# Fitting a nanobody to a DUF190 protein

How does a binder cover a greasy surface that is dotted with charges? The site on this DUF190 domain-containing protein from Actinomycetes runs from a helix through a loop into a strand, mixing acidic side chains with nonpolar ones. Burying the nonpolar groups is generally favorable, while burying an acid without a partner is costly.

Target sequence: MTPRALVPACRLTVTVLNRSRWKHTPLYVEILTRAKRYGLRNATVLRAVEGFGADGVVGTARVLGLGDRAPLMLVMTDEEPRISGFLDELDPLMEIESMVVERVHQVVVSVPGAGQQMQERA

Starting nanobody: QVQLQESGGGLVQPGGSLRLSCAASGSISSIIPSGWYRQTPGNQRELVATIDKRGSTNYADSLKGRFTISRENAENTVYLQMNSLKPEDTAIYYCKYLISTRGNIIEPYWGQGTQVTVSS

Structure prediction before any mutation:
């Protein structure tokens, strides 16, 4: 078994509606752009088939004309200080439906000759 | 539980001023971004102004210079000073907070709305 480590990290999940905007840009695009500019390790956008938020109204991509309320989720993982700082970059985005921060562990696998890449951000 | 109490709306003549306030109370775990929205019949709510937790403000382009958002952190109260009011400013005004009430979950909370009417 290749040696591995469990390294503390944070996972940020941001939920927005498909219709939500920051000025003239789709809100999920704006968040992804900020995450990339900020230098987060990764960010992934997931499109929901359907869902609802605090108002209880179901948005769904399965019915024409109701997809604009379907949720999208952005999932980002990085070290806790990086995630905490990135939350400040999202502060003005009042159209966000929710944000959830989770403490997690990332699996880091050491491969012979690959150790130097693991310190790229140090 | 978080409670939002809006006040300051009413009837005003064109060119007049109103100051809206929205106090947030309850179990609030952090300084929170807040804002004001407005809605006319048959239309979606539109953004009026926001203030983030650092105090930085943002305004809808059409309202430039007439409205000012501010916040009193000690009381978790956000204000909207509306000057030079026009009949097209007639709307229901809603405050909105992004509040963490369950630890790691941040969600929007809306006020019940306050009517502003600018009569000609």
């Amino acid at each position: 078994m290749t040696p591995r480590a469990l390294v503390p990290a944070c996972r940020l999940t941001v939920t927005v509606l498909n219709r939500s905007r920051w000025k003239h840009t789709p809100l999920y695009v704006e968040i992804l752009t900020r995450a990339k500019r900020y230098g987060l390790r990764n960010a992934t956008v997931l499109r929901a088939v359907e869902g609802f938020g605090a108002d209880g109204v179901v948005g769904t991509a399965r019915v024409l004309g109701l997809g604009d309320r379907a949720p999208l989720m952005l999932v980002m993982t990085d070290e806790e200080p990086r995630i905490s700082g990135f939350l400040d970059e999202l502060d003005p985005l009042m159209e966000i439906e929710s944000m959830v921060v989770e403490r997690v562990h990332q699996v880091v696998v050491s491969v012979p000759g690959a150790g130097q890449q693991m310190q790229e951000r140090a | 539980q978080v409670q939002l109490q809006e006040s300051g709306g009413g009837l005003v003549q064109p060119g007049g001023s109103l100051r809206l306030s929205c106090a947030a109370s309850g179990s609030i775990s952090s300084i929170i971004p807040s804002g004001w929205y407005r809605q006319t019949p048959g239309n979606q709510r539109e953004l009026v102004a926001t203030i983030d937790k650092r105090g930085s403000t943002n305004y809808a382009d059409s309202l430039k210079g007439r409205f000012t958002i501010s916040r009193e952190n000690a009381e978790n109260t956000v204000y909207l000073q509306m000057n030079s009011l026009k009949p097209e400013d007639t709307a229901i005004y809603y405050c909105k907070y992004l509040i963490s009430t369950r630890g790691n979950i941040i969600e929007p909370y809306w006020g019940q709305g306050t009517q502003v009417t600018v009569s000609s």

All structures and outcomes here are computed, and none is confirmed by experiment. Numbering runs sequentially along each chain, without an antibody numbering scheme. Each candidate carries swaps in the binder and is compared with the parent sequence, the best design so far. The starting nanobody has no reliably modelled position on the target.

## 1. P33W

Problem: Is the P33W variant, in CDR1, predicted to be the better binder here?

Solution: No, it is predicted to be worse. A large aromatic side chain replaces a compact, rigid proline. Neither version docks convincingly, so no contact explains the decline.

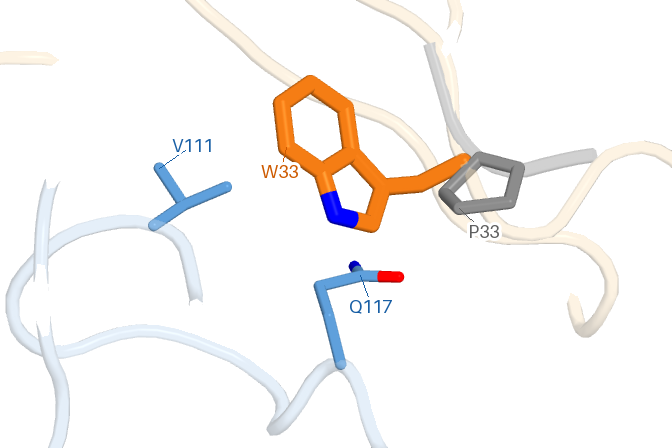
P33W near target V111 and Q117, with the old binder laid onto the new pose (old side chain gray, new one orange, target residues blue). The close-ups each come from a single predicted structure, whose polar contacts are dashed; the text goes by what most predictions agree on, which may be fewer bonds.

## 2. G35S+I106Q

Problem: Could G35S+I106Q, in CDR1 and CDR3, weaken the interaction with the target?

Solution: Yes, it is predicted to weaken it. Both swaps add polar groups, but the binder's placement stays uncertain and their effects cannot be separated.

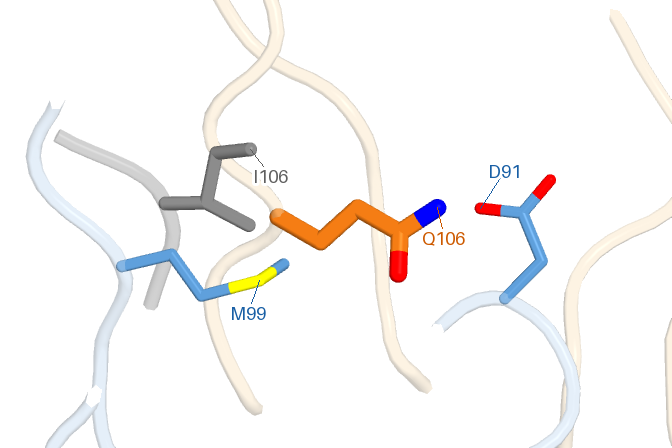
I106Q with target D91 and M99.

## 3. P33V

Problem: Is P33V, in CDR1, an upgrade?

Solution: No, it is a predicted downgrade. Valine is close to proline in size but lacks the ring that restrains the backbone. There are no dependable contacts to compare.

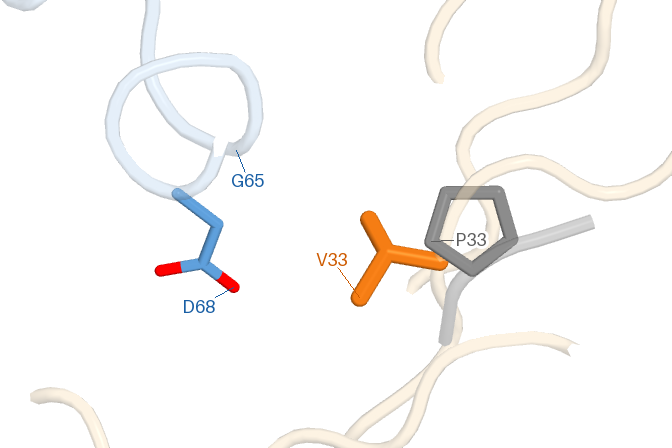
P33V near target G65 and D68, with the old binder laid onto the new pose.

## 4. L98A

Problem: How would L98A, in CDR3, change the interaction with the target?

Solution: It is expected to weaken it. Alanine offers less nonpolar surface than leucine, though neither model is settled enough to show what that costs.

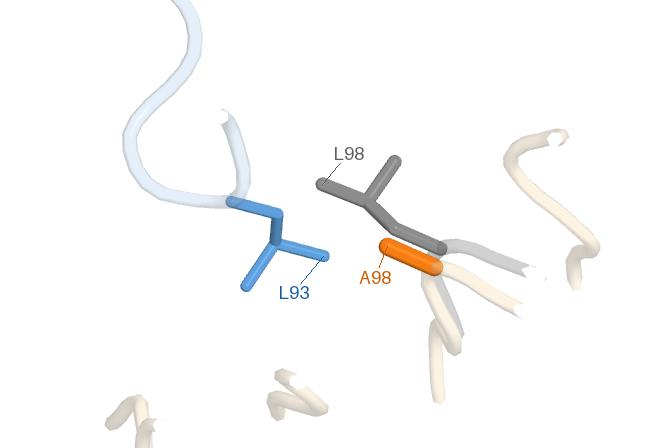
L98A near target L93, with the old binder laid onto the new pose.

## 5. P33L

Problem: Would one anticipate the P33L variant, in CDR1, to bind less well than the parent sequence?

Solution: Yes, weaker binding is predicted, again without a trustworthy pose. Tryptophan, valine and leucine all trail proline, which suggests that nonpolar bulk alone does not help here.

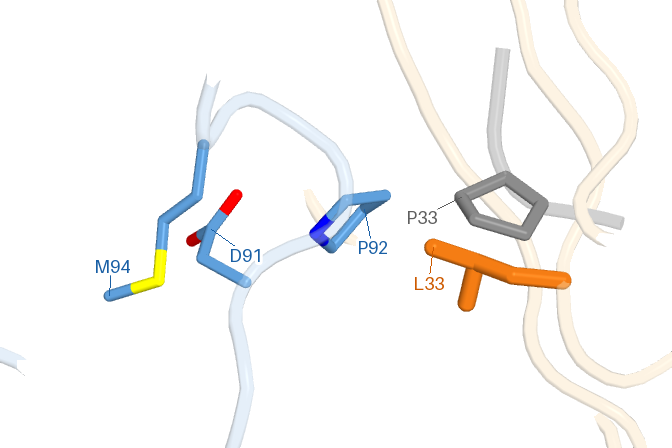
P33L with target D91, P92 and M94.

## 6. K53L

Problem: Would the binder bind better or worse after K53L, in CDR2?

Solution: Worse, according to the prediction. A positive charge gives way to a greasy side chain, but the docking is too uncertain to show why that matters.

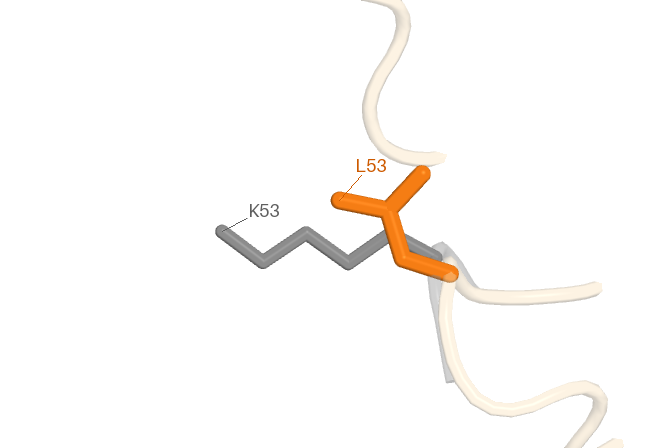
K53L, with the old binder laid onto the new pose and no target residue close enough to draw.

## 7. D52A

Problem: Is the D52A variant, in CDR2, predicted to be the better binder here?

Solution: Yes, it is predicted to be better. The binder now takes up a credible position, with A52 grazing target D91 and P92. Removing an acid beside D91 plausibly relieves repulsion. D52A joins the parent sequence.

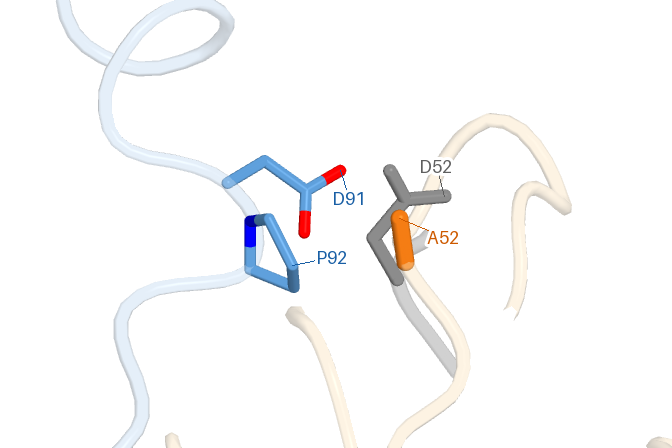
D52A with target D91 and P92.

## 8. G35F

Problem: Could G35F, in CDR1, weaken the interaction with the target?

Solution: Yes, it is predicted to weaken it greatly. Binder G35 just brushes target M94, and with phenylalanine the pose becomes unreliable. There is probably no room for a ring where glycine lets the methionine approach.

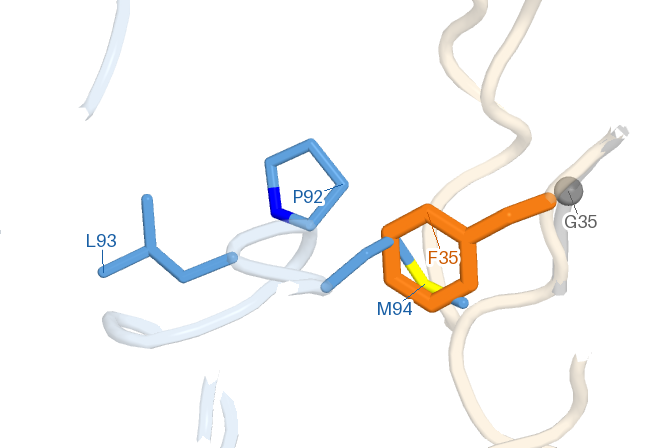
G35F laid onto the earlier pose, with target P92, L93 and M94.

## 9. K96W

Problem: Is K96W, in CDR3, an upgrade?

Solution: No, it is a large predicted downgrade. Binder K96 lies against target M94 and hydrogen-bonds to its backbone, whereas the variant finds no firm placement. A rigid tryptophan probably cannot copy lysine's slender chain and polar tip.

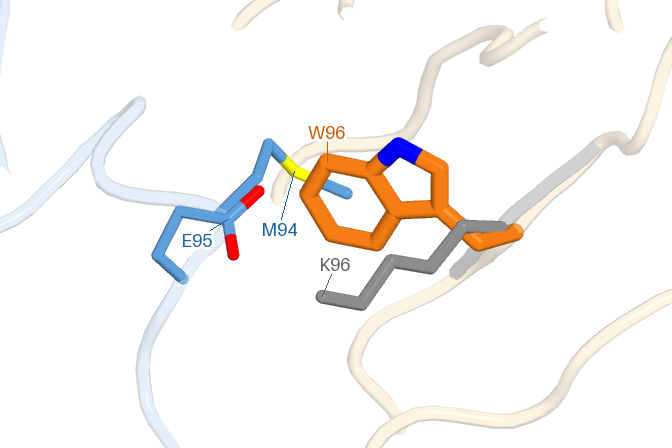
K96W laid onto the earlier pose, with target M94 and E95.

## 10. P33R+N58Y

Problem: How would P33R+N58Y, in CDR1 and CDR2, change the interaction with the target?

Solution: It is expected to weaken it sharply. In the parent sequence, P33 rests on target D91, P92 and M94, while N58 skims target W22, K23 and P92. With both enlarged, the model loses its clear docking, and neither swap can be singled out.

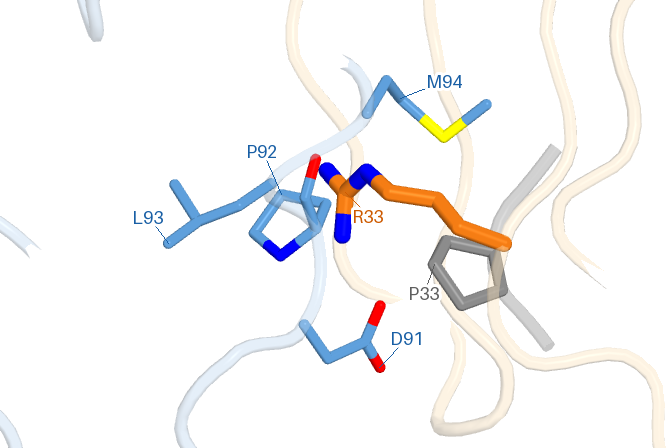
P33R laid onto the earlier pose, with target D91, P92, L93 and M94.

## 11. I32Y+N58Y

Problem: Would one anticipate the I32Y+N58Y variant, in CDR1 and CDR2, to bind less well than the parent sequence?

Solution: No, better binding is predicted. Binder I32 has no lasting contact, while Y32 just reaches target L87 and D91. Binder Y58 turns the asparagine's glancing contact into packing against target W22 and P92, whose rings suit an aromatic partner. The credit belongs to the pair, and both swaps are carried forward.

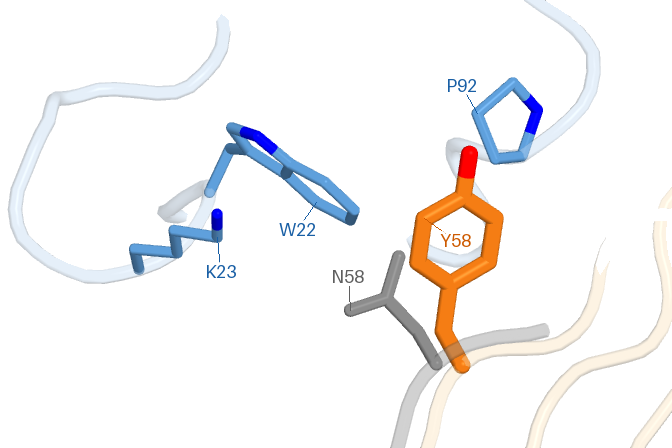
N58Y with target W22, K23 and P92.

## 12. A52D

Problem: Would the binder bind better or worse after A52D, in CDR2?

Solution: Far worse, the prediction says. Binder A52 nestles against target D91 and P92. The restored aspartate still meets D91, but sets one negative charge beside another, and the backbone hydrogen bond from binder R54 to D91 disappears. This supports repulsion as the reason alanine is preferred.

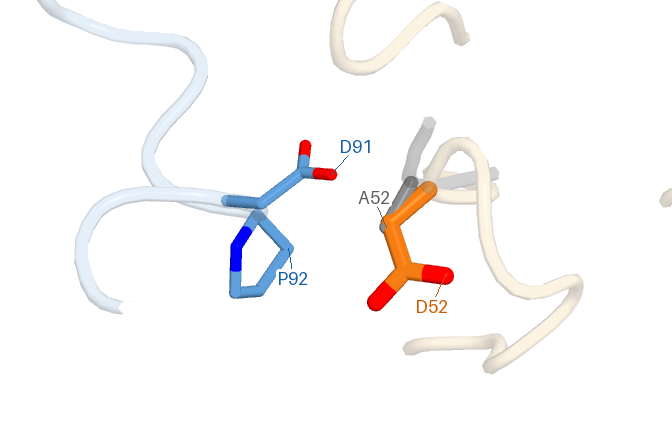
A52D with target D91 and P92.

## 13. P33R

Problem: Is the P33R variant, in CDR1, predicted to be the better binder here?

Solution: Yes, it is predicted to be far better, and it becomes the parent sequence. Arginine keeps proline's packing against target D91, P92 and M94, adding a salt bridge to D91 and a hydrogen bond to the backbone of L93. Binder Y32 now lies against target L87 and M99 and hydrogen-bonds to the L87 backbone. In exchange, A52 leaves D91 and P92, and binder K53 loses a backbone hydrogen bond to D91.

This candidate differs from candidate 10 only by I32Y, so the arginine appears to need the neighboring tyrosine to pay off.

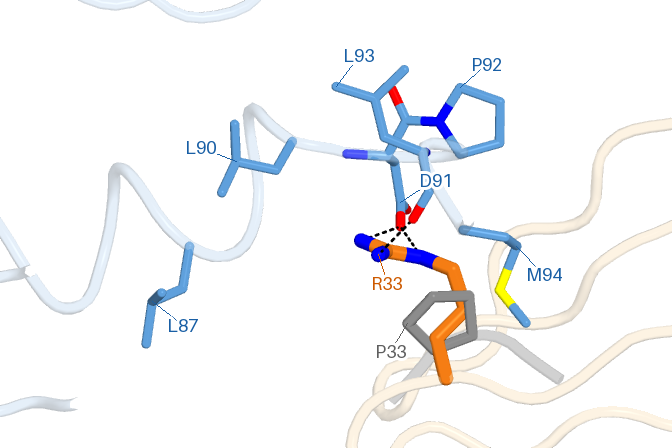
P33R with target L87, L90, D91, P92, L93 and M94.

## 14. Y58L+L98I

Problem: Could Y58L+L98I, in CDR2 and CDR3, weaken the interaction with the target?

Solution: Yes, a severe weakening is predicted. Binder Y58 covers target W22 and P92, and binder L98 presses on target M94. The variant has no dependable pose. Both replacements are nonpolar, so shape may matter, as may the lost hydroxyl, but either swap could be responsible.

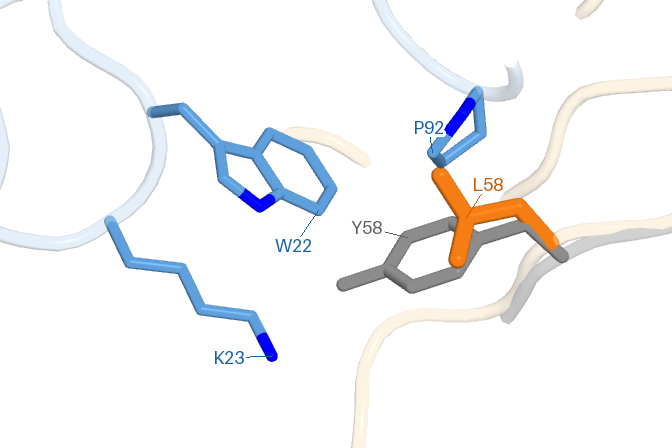
Y58L laid onto the earlier pose, with target W22, K23 and P92.

## 15. Y58F

Problem: Is Y58F, in CDR2, an upgrade?

Solution: No, it is a steep predicted downgrade. Phenylalanine keeps the ring that meets target W22 and P92, yet the docking turns uncertain. The hydroxyl seems to matter, although it has no modelled hydrogen bond to the target to explain this.

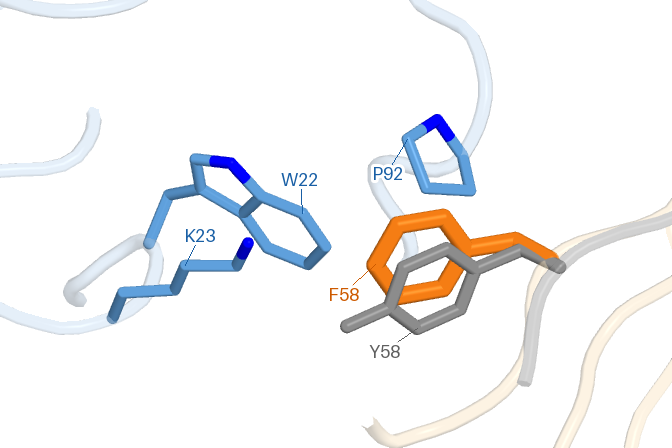
Y58F laid onto the earlier pose, with target W22, K23 and P92.

## 16. K53S

Problem: How would K53S, in CDR2, change the interaction with the target?

Solution: It is expected to weaken it greatly, and the pose is no longer secure. Binder K53 has no persistent target contact, so contacts do not explain the loss. Since leucine also fares worse here, lysine's charge may help at a distance near this acidic site.

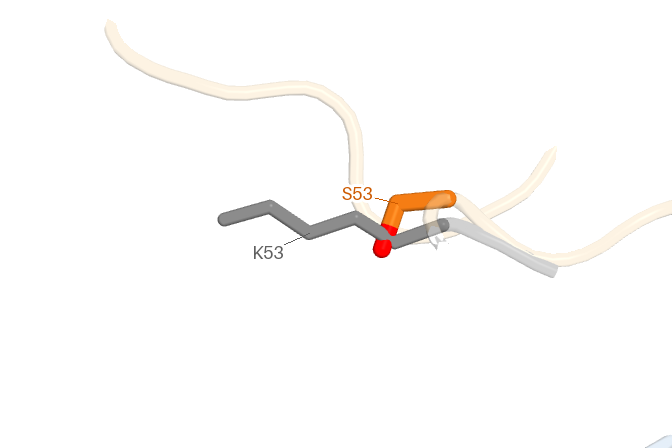
K53S laid onto the earlier pose, with no target residue close enough to draw.

## The resulting design

The best design is candidate 13, carrying I32Y+P33R+D52A+N58Y. It has a confidently modelled interface and is predicted to bind far better than the start.

Final nanobody: QVQLQESGGGLVQPGGSLRLSCAASGSISSIYRSGWYRQTPGNQRELVATIAKRGSTYYADSLKGRFTISRENAENTVYLQMNSLKPEDTAIYYCKYLISTRGNIIEPYWGQGTQVTVSS

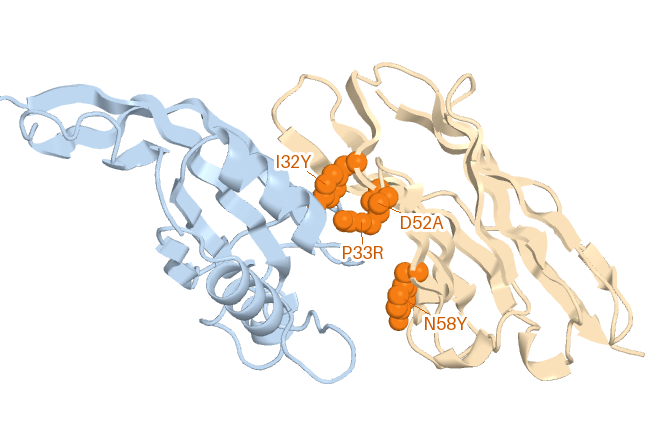
The final complex, with the target pale blue, the binder pale orange and side chains that differ from the start as orange spheres.

## What this target wants

The predictions favor positive and polar partners for the target's acids. Binder R33 forms a salt bridge with D91, and binder R54 with D88, while binder S56 and Y37 hydrogen-bond to D91 and E95, respectively. Alanine is preferred to an acid at binder position 52.

They also favor close nonpolar cover. Target M94 is surrounded by binder R33, Y37, T50, K96 and L98, with lysine's tip reaching its backbone. Tyrosine suits both flanks: position 32 against target L87 and M99, and position 58 against target W22 and P92.

CDR3 follows the target's strand. Binder N104 and I106 make backbone-to-backbone hydrogen bonds with V101 and M99, while binder I105 and P108 rest on V100 and E97. These contacts come from the final model, and none is tested by a single swap.

The predictions disfavor negative charge beside target D91, bulky rings at binder positions 35 and 96, shortening L98, and replacing K53 or Y58, even where the contacts make a swap look harmless.